# A minibinder at the helical face of an Rrf2 regulator

Let's begin with a phenylalanine. It sits on a helix of our target, an Rrf2 family transcriptional regulator from Planctomycetota, with an arginine just before it and a lysine one turn further on. An approaching binder meets a greasy ring flanked by positive charges.

Here is the target: MNMKLTRASSYAIHAVAFMAQQKSNEKPMASHNIAAARTIPERFLLKVLKPLVSARVLHSVKGPNGGYRLAKAADKITLLEIVEAVDGPIRGVAPFEEEGNGPLNHKLEAICKKGAEAMRAQLEKVTVAELAAKK

And here is our starting minibinder, 63 residues long: SEEEAALLKQPEQRVAFREMLSLARNGGSKEEVDGAFDRSYDAARTAREREIAWDAYYRYLMQ

Computed backbone of the complex, before any changes:
Amino acid sequence: MNMKLTRASSYAIHAVAFMAQQKSNEKPMASHNIAAARTIPERFLLKVLKPLVSARVLHSVKGPNGGYRLAKAADKITLLEIVEAVDGPIRGVAPFEEEGNGPLNHKLEAICKKGAEAMRAQLEKVTVAELAAKK
Amino acid sequence: SEEEAALLKQPEQRVAFREMLSLARNGGSKEEVDGAFDRSYDAARTAREREIAWDAYYRYLMQ
């Protein structure tokens, strides 16, 4: 099983950590400012910010002075919720598209489920505040 | 590439993905390429399918 972060999850984490490093969350940050600060193509950034709003990691603010801001304190935002907002739930699946998921495939899925649970536990331990900390 | 398109399970994603590649190669406007990317990306159901669309579009942006 490949345990690497997707590019989308990596960009989402970098964006949210950058936002958490700012002195105040009172003013929304425009997507182009976030994109420029982290060297993320803005169209990609917009694709990852949307699910972060849906998952209530971010709030979007409409209007000419709009943008995005953290929906809750950075120490309450976990890496797990960012990753799962962007990529969907981390699931232990053994991809077998044939009909009849026999006993072997059930065993393989149980093994993959244990691996997914371990990865979810590691991501849940880490907060954005920890990532945004300068030291 | 056609190898990447073969990995896309969603028919509507494959159509938009091929459209994006064709527009990029045949001098389509940036707006047309962006639109095809959006359609391919939004049709994806898995993170892998999104990454395939993303990687192809990224290569277009970096050429």

Every structure we discuss is predicted, and every verdict on binding is computed from those models rather than measured.

That phenylalanine is the target's Phe44, and its neighbours are Arg43 and Lys47. The binder faces them with its third and fourth helices. Mutations are always in the binder, and we compare each variant with the baseline, the best design so far.

## The fourth helix and an outlying loop

We start with leucine in place of Tyr58, a fourth-helix residue that rests against the target's Phe44. The predicted effect is neutral. Leucine touches the target's Arg7 instead, so perhaps one modest contact simply replaces another.

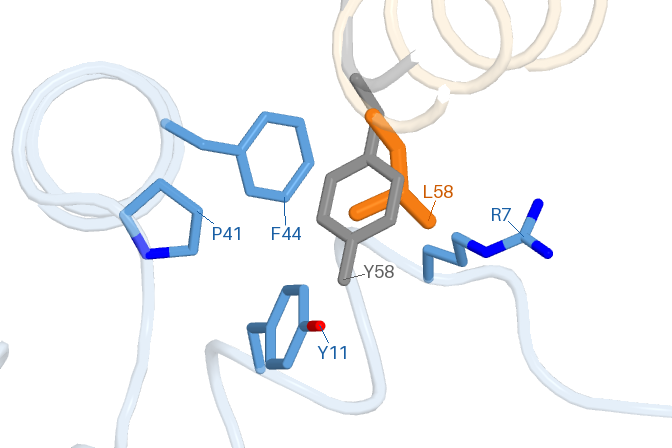
Leucine (orange) in place of Tyr58 (gray), with the target's Arg7, Tyr11, Pro41 and Phe44 in blue. These views use one predicted model apiece and draw its polar contacts as dashes; a bond that most other predictions lack is treated as absent in the text.

Now try tryptophan in place of Tyr58, offering the target's Phe44 a larger ring. Again the prediction hardly moves. Tryptophan keeps that contact and reaches the target's Pro41, but the added surface brings no evident benefit.

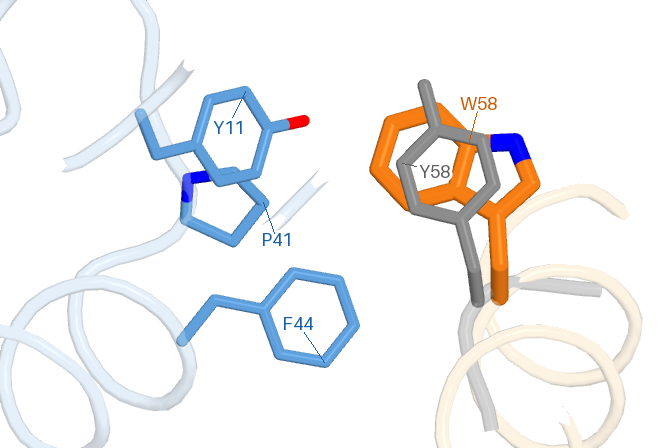
Tryptophan in place of Tyr58, beside the target's Tyr11, Pro41 and Phe44.

Out in a loop, we put asparagine in place of Lys9, which has no consistent partner on the target. This variant has a neutral predicted effect. Asparagine finds no partner either, which probably explains the indifference.

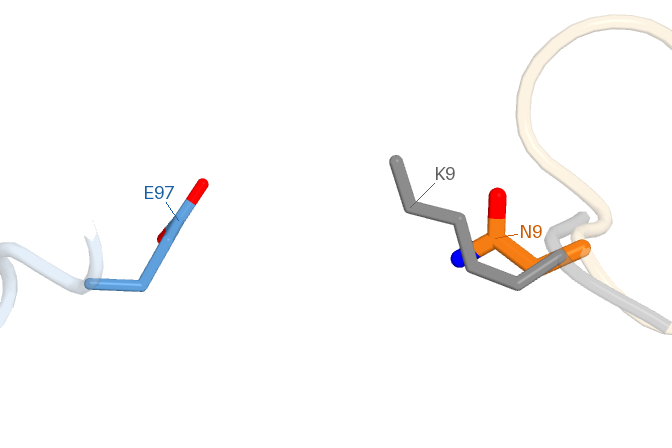
Asparagine in place of Lys9, with the target's Glu97.

Back on the fourth helix, mutations come as a pair: alanine in place of Glu51 and phenylalanine in place of Trp54. The glutamate touches the target's Thr6 and hydrogen bonds to the backbone of its Arg7, while the tryptophan lies against the target's Arg7, Ala8, Tyr11 and Phe44. Together, their predicted effect is neutral. Alanine gives up the glutamate's contacts, phenylalanine keeps the tryptophan's partners, and the binder's Tyr58 picks up Arg7. The hydrogen bond seems dispensable here.

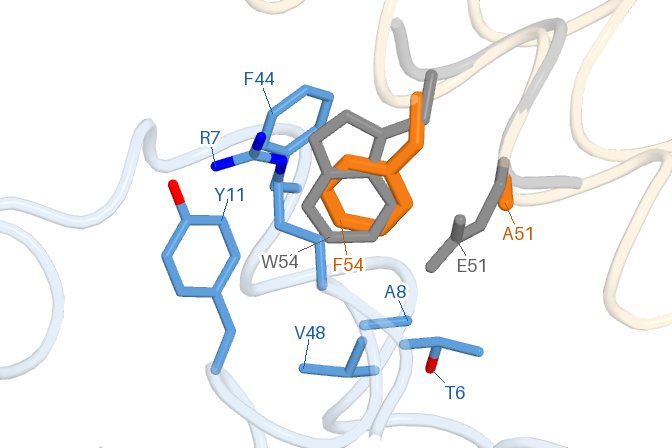
Alanine in place of Glu51 and phenylalanine in place of Trp54, with the target's Thr6, Arg7, Ala8, Tyr11 and Phe44.

What about phenylalanine in place of Tyr58, removing just the hydroxyl from the ring beside the target's Phe44? We see essentially no predicted effect. The new ring has no lasting contact, while the binder's Trp54 gains the target's Pro41. In this arrangement, position 58 appears to contribute little.

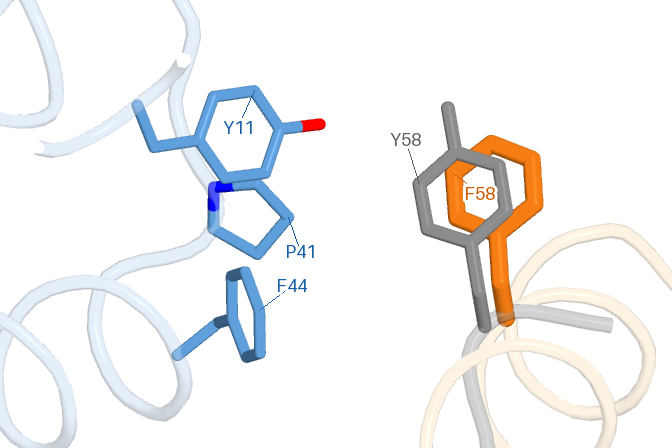
Phenylalanine in place of Tyr58, with the target's Tyr11, Pro41 and Phe44.

Next come histidine in place of Trp54 and glutamine in place of Asp55. The tryptophan spans the target's Arg7, Ala8, Tyr11 and Phe44, and the aspartate forms a salt bridge with Arg7. The predicted effect comes out neutral. Histidine retains only Phe44, and glutamine has no regular partner. However, the binder's Tyr58 now meets Arg7 and its Leu61 meets Phe44, which may compensate.

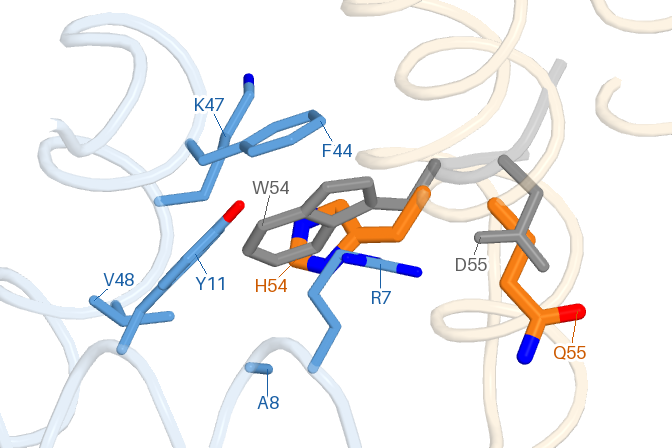
Histidine in place of Trp54 and glutamine in place of Asp55, with the target's Arg7, Ala8, Tyr11 and Phe44.

Consider glutamate in place of Asp38, along with glutamine in place of Trp54. The aspartate, on the third helix, forms salt bridges with the target's Arg43 and Lys47, and the tryptophan covers the patch around Phe44. Here the predicted effect is negative. The binder cannot be placed reliably, so we have no new contacts to read. Losing a ring at 54 is a plausible cause, but we cannot separate the mutations.

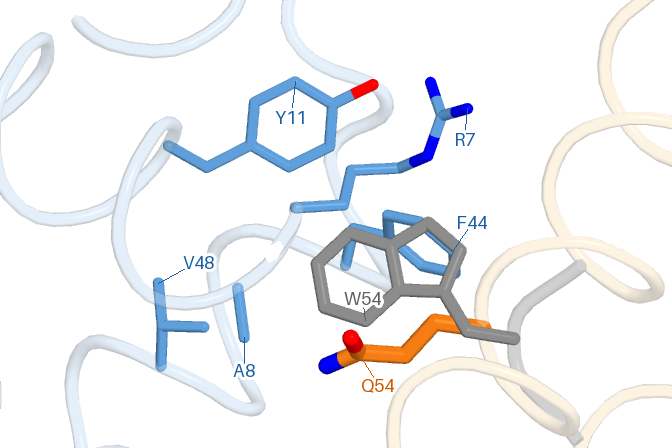
Glutamine in place of Trp54, with the target's Arg7, Ala8, Tyr11, Phe44 and Val48.

Another pairing puts lysine in place of Arg50 and phenylalanine in place of Trp54. The arginine only grazes the target's Val86 and Asp87, while the tryptophan occupies that same patch. The pair is neutral in its predicted effect. Lysine brushes Val86, phenylalanine meets the target's Ala8, Phe44 and Val48, and the binder's Glu51 loses its hydrogen bond to Arg7. A smaller ring apparently supplies enough nonpolar contact.

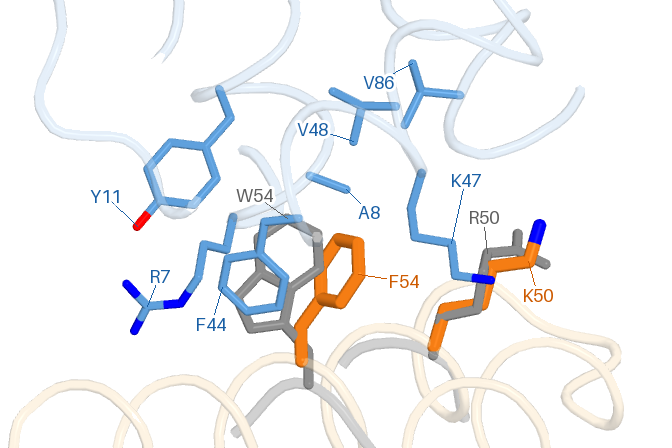
Lysine in place of Arg50 and phenylalanine in place of Trp54, with the target's Ala8, Phe44, Val48 and Val86.

Suppose we put arginine in place of Tyr58, exchanging the ring on the target's Phe44 for a charge. The predicted effect is negligible. The arginine ends up near the target's Arg7, where we might expect repulsion, and the binder's Trp54 gains the target's Pro41. These contacts don't readily explain the tolerance. Our baseline is still the starting design.

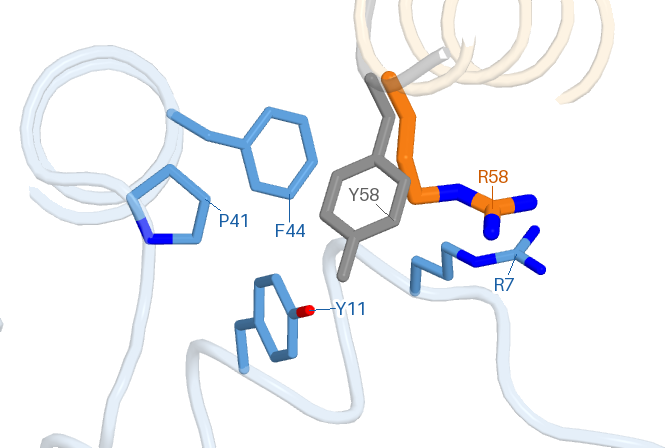
Arginine in place of Tyr58, with the target's Arg7, Tyr11, Pro41 and Phe44.

## The third helix opposite the target's Lys47

Moving to the third helix, we put leucine in place of Tyr41, which leans on the target's Lys47. The predicted effect is strongly positive, and this variant becomes the baseline.

Leucine itself makes no persistent contact, but the whole binder shifts. Its Lys30 reaches the target's Arg43, its Asp34 settles against Lys47, and its Arg50 hydrogen bonds to the backbone of the target's Asp87. Meanwhile, Arg43 loses its packing with the binder's Asp34 and Phe37 and its salt bridge with Asp38. The bulky tyrosine may have been keeping the binder from a better fit.

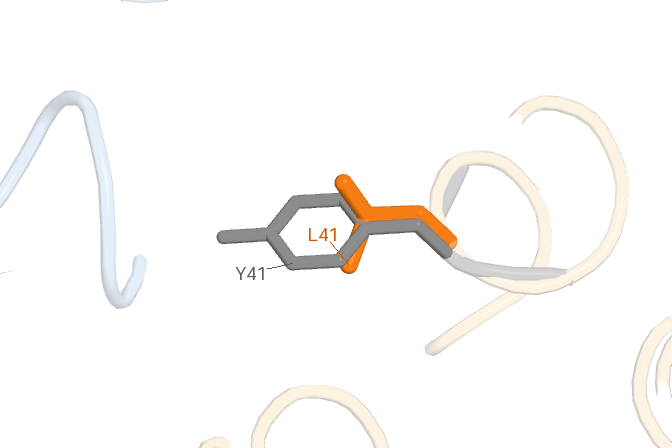
Leucine in place of Tyr41, with the old binder laid onto the new pose and no target residue near enough to draw.

## The patch around the target's Phe44

From this baseline, take valine in place of Tyr58. After the shift, the tyrosine touches the target's Arg7, Tyr11, Pro41 and Phe44. This time we get a large negative predicted effect. Valine keeps Arg7 and Phe44 but misses Tyr11 and Pro41, and a new backbone hydrogen bond between the binder's Lys30 and the target's Arg43 doesn't make up the difference. A once tolerant position now seems to need the ring's reach.

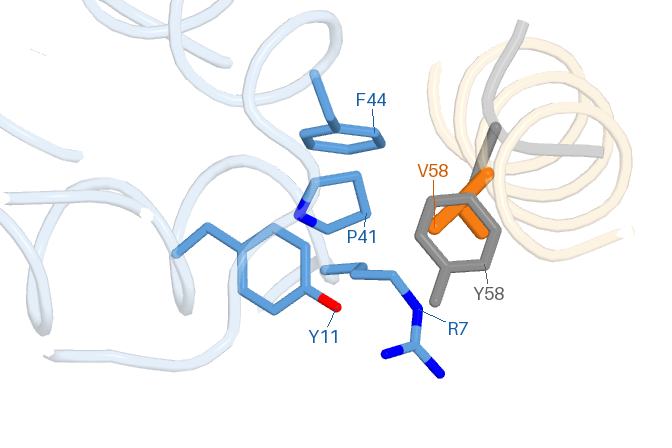
Valine in place of Tyr58, with the target's Arg7, Tyr11, Pro41 and Phe44.

One turn away, we try lysine in place of Trp54, whose ring now sits among the target's Ala8, Phe44, Lys47, Val48 and Val86. The predicted effect is sharply negative, and no dependable bound arrangement emerges. A positive charge probably fares badly in a largely nonpolar hollow bordered by another lysine.

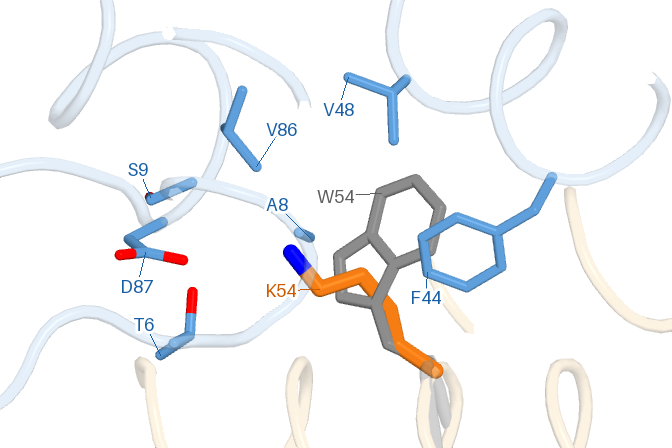
Lysine in place of Trp54, laid onto the earlier design's pose, with the target's Ala8, Phe44, Val48 and Val86.

## The charged flanks

Now we combine glutamate in place of Lys30 with lysine in place of Arg50. The old lysine lies against the target's Arg43, and the arginine touches the target's Asp87 and hydrogen bonds to its backbone. The predicted effect is positive, so both mutations join the baseline.

Glu30 stays against Arg43 and adds a salt bridge. Lys50 keeps touching Asp87 without the hydrogen bond, and the binder's Met62 loses the target's Pro41. Turning like charges into opposite ones is an appealing explanation, although no variant tests it alone.

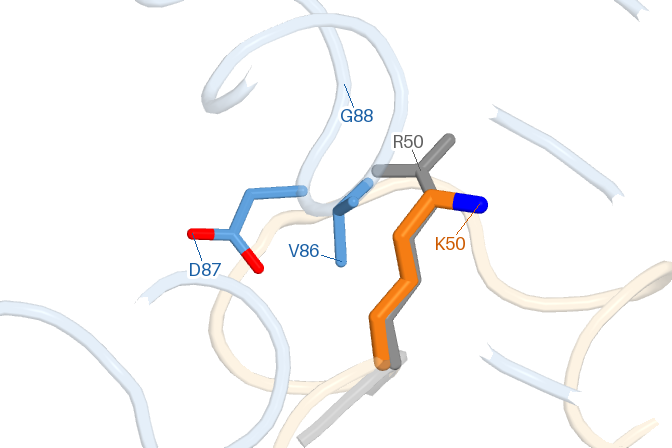
Lysine in place of Arg50, with the target's Val86, Asp87 and Gly88.

## Along the fourth helix

Here is phenylalanine in place of Trp54 on its own, in the hollow formed by the target's Ala8, Phe44, Lys47, Val48 and Val86. It has a positive predicted effect, and we carry it forward. The smaller ring keeps Ala8, Phe44 and Lys47 while letting go of the valines. It may fit the shifted interface more comfortably, though the contacts alone don't explain the gain.

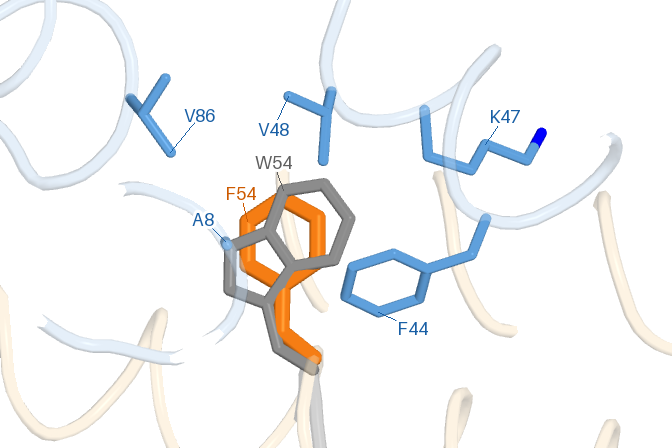
Phenylalanine in place of Trp54, with the target's Ala8, Phe44, Lys47, Val48 and Val86.

Then comes glutamate in place of Tyr58. The tyrosine touches the target's Arg7, Tyr11, Pro41 and Phe44, and now also hydrogen bonds to Tyr11. The effect on predicted binding is strongly negative. Glutamate keeps the hydrogen bond and even forms a salt bridge with Arg7, losing only Pro41 as a partner. As with valine, the likely problem is the missing broad ring, and partly burying a charge may add to the cost.

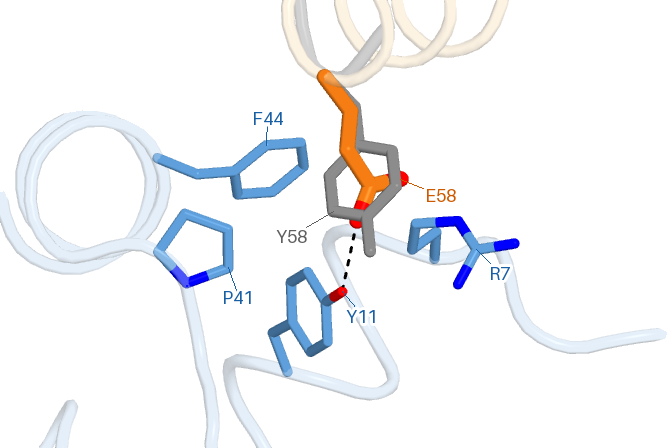
Glutamate in place of Tyr58, with the target's Arg7, Tyr11, Pro41 and Phe44.

How about asparagine in place of Glu51, which rests on the target's Thr6? With a neutral predicted effect, it leaves the baseline unchanged. Asparagine touches Thr6 too, suggesting that this contact needs no charge.

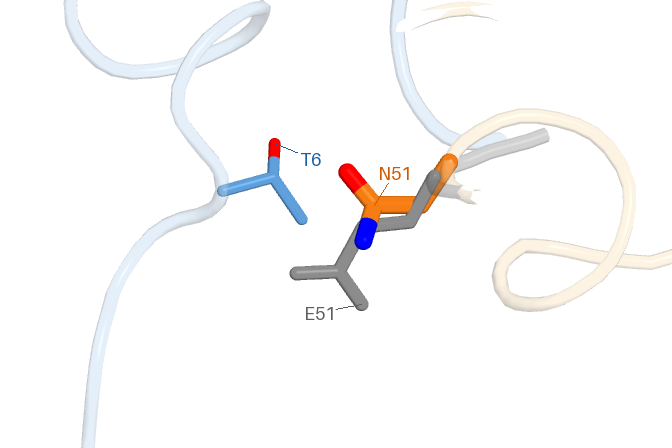
Asparagine in place of Glu51, beside the target's Thr6.

We next pair arginine in place of Lys50 with glutamate in place of Tyr58. The lysine touches the target's Asp87, and the tyrosine covers its Arg7, Tyr11, Pro41 and Phe44. The predicted effect is heavily negative. Arginine keeps Asp87 and hydrogen bonds to the backbone of the target's Val86. Glutamate forms polar bonds with Arg7 and Tyr11 but loses the packing against Tyr11 and Pro41. Since this glutamate is so costly alone, it probably accounts for the loss.

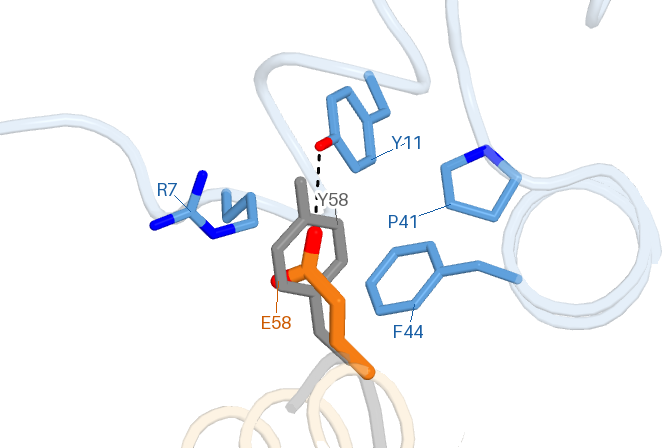
Glutamate in place of Tyr58, shown with the target's Arg7, Tyr11, Pro41 and Phe44.

## Around the target's Arg43

On the third helix, we put tyrosine in place of Asp34, which forms a salt bridge with the target's Arg43 and touches its Lys47. The result is a large negative predicted effect. Tyrosine contacts both but cannot pair with their charges, and the binder's Glu30 also loses its hold on Arg43. The binder's Tyr57 leaves Lys47, while its Leu41 gains Lys47 and its Leu61 gains the target's Pro41. Extra packing apparently cannot replace the salt bridges.

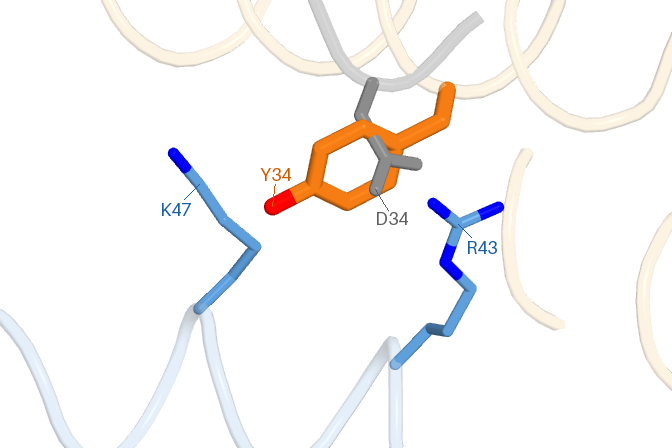
Tyrosine in place of Asp34, with the target's Arg43 and Lys47.

Across on the fourth helix, take tryptophan in place of Tyr60, which lies against the target's Arg43 and hydrogen bonds to it. For this variant the predicted effect is negative. Tryptophan keeps no stable contact with the target, perhaps because it is bulkier and lacks the tyrosine's hydroxyl.

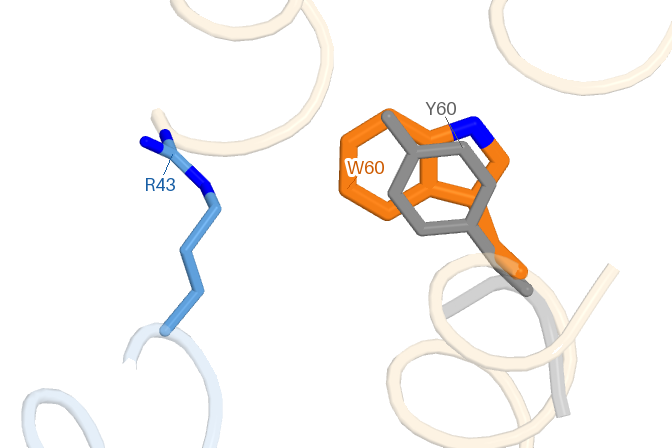
Tryptophan in place of Tyr60, with the target's Arg43.

## The whole interface

Our best design carries leucine in place of Tyr41, glutamate in place of Lys30, lysine in place of Arg50 and phenylalanine in place of Trp54. Relative to the start, the predicted effect is strongly positive, and the interface is modelled with confidence.

Its sequence is: SEEEAALLKQPEQRVAFREMLSLARNGGSEEEVDGAFDRSLDAARTAREKEIAFDAYYRYLMQ

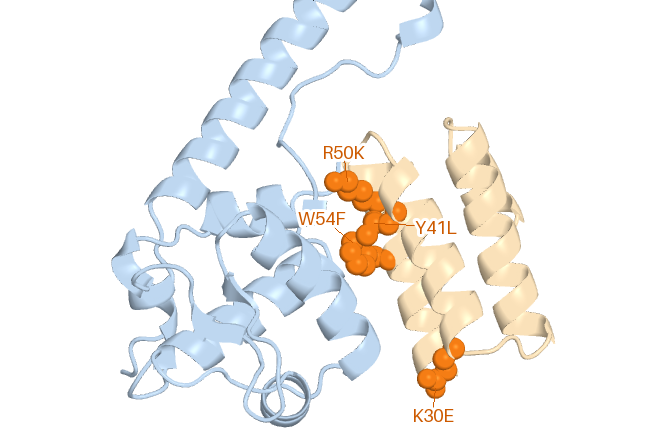
The final complex, with the target in pale blue, the binder in pale orange and the side chains that differ from the start as orange spheres.

So what does this target want? At the centre, the predictions favor aromatic and nonpolar side chains around its Phe44, supplied by the binder's Phe54, Tyr57, Tyr58 and Leu61. In the final pose, phenylalanine is preferred to tryptophan at 54, and tyrosine at 58 reaches across to the target's Tyr11 and Pro41. At binder position 41, leucine is favored over tyrosine, apparently because it permits that pose.

Around the centre, the predictions favor acids facing the target's positive charges. The binder's Glu30 and Asp34 pair with Arg43, supported by a hydrogen bond from Tyr60, and its Asp38 pairs with Lys47. At the edge, the binder's Lys50 rests on the target's Asp87, and position 51 accepts a neutral side chain.

The predictions argue against lysine at binder position 54, a short or acidic side chain at 58, a ring replacing the acid at 34, and tryptophan at 60. And when the pose shifts, look again at positions that seem forgiving: in the arrangement these predictions favor, position 58 wants its tyrosine.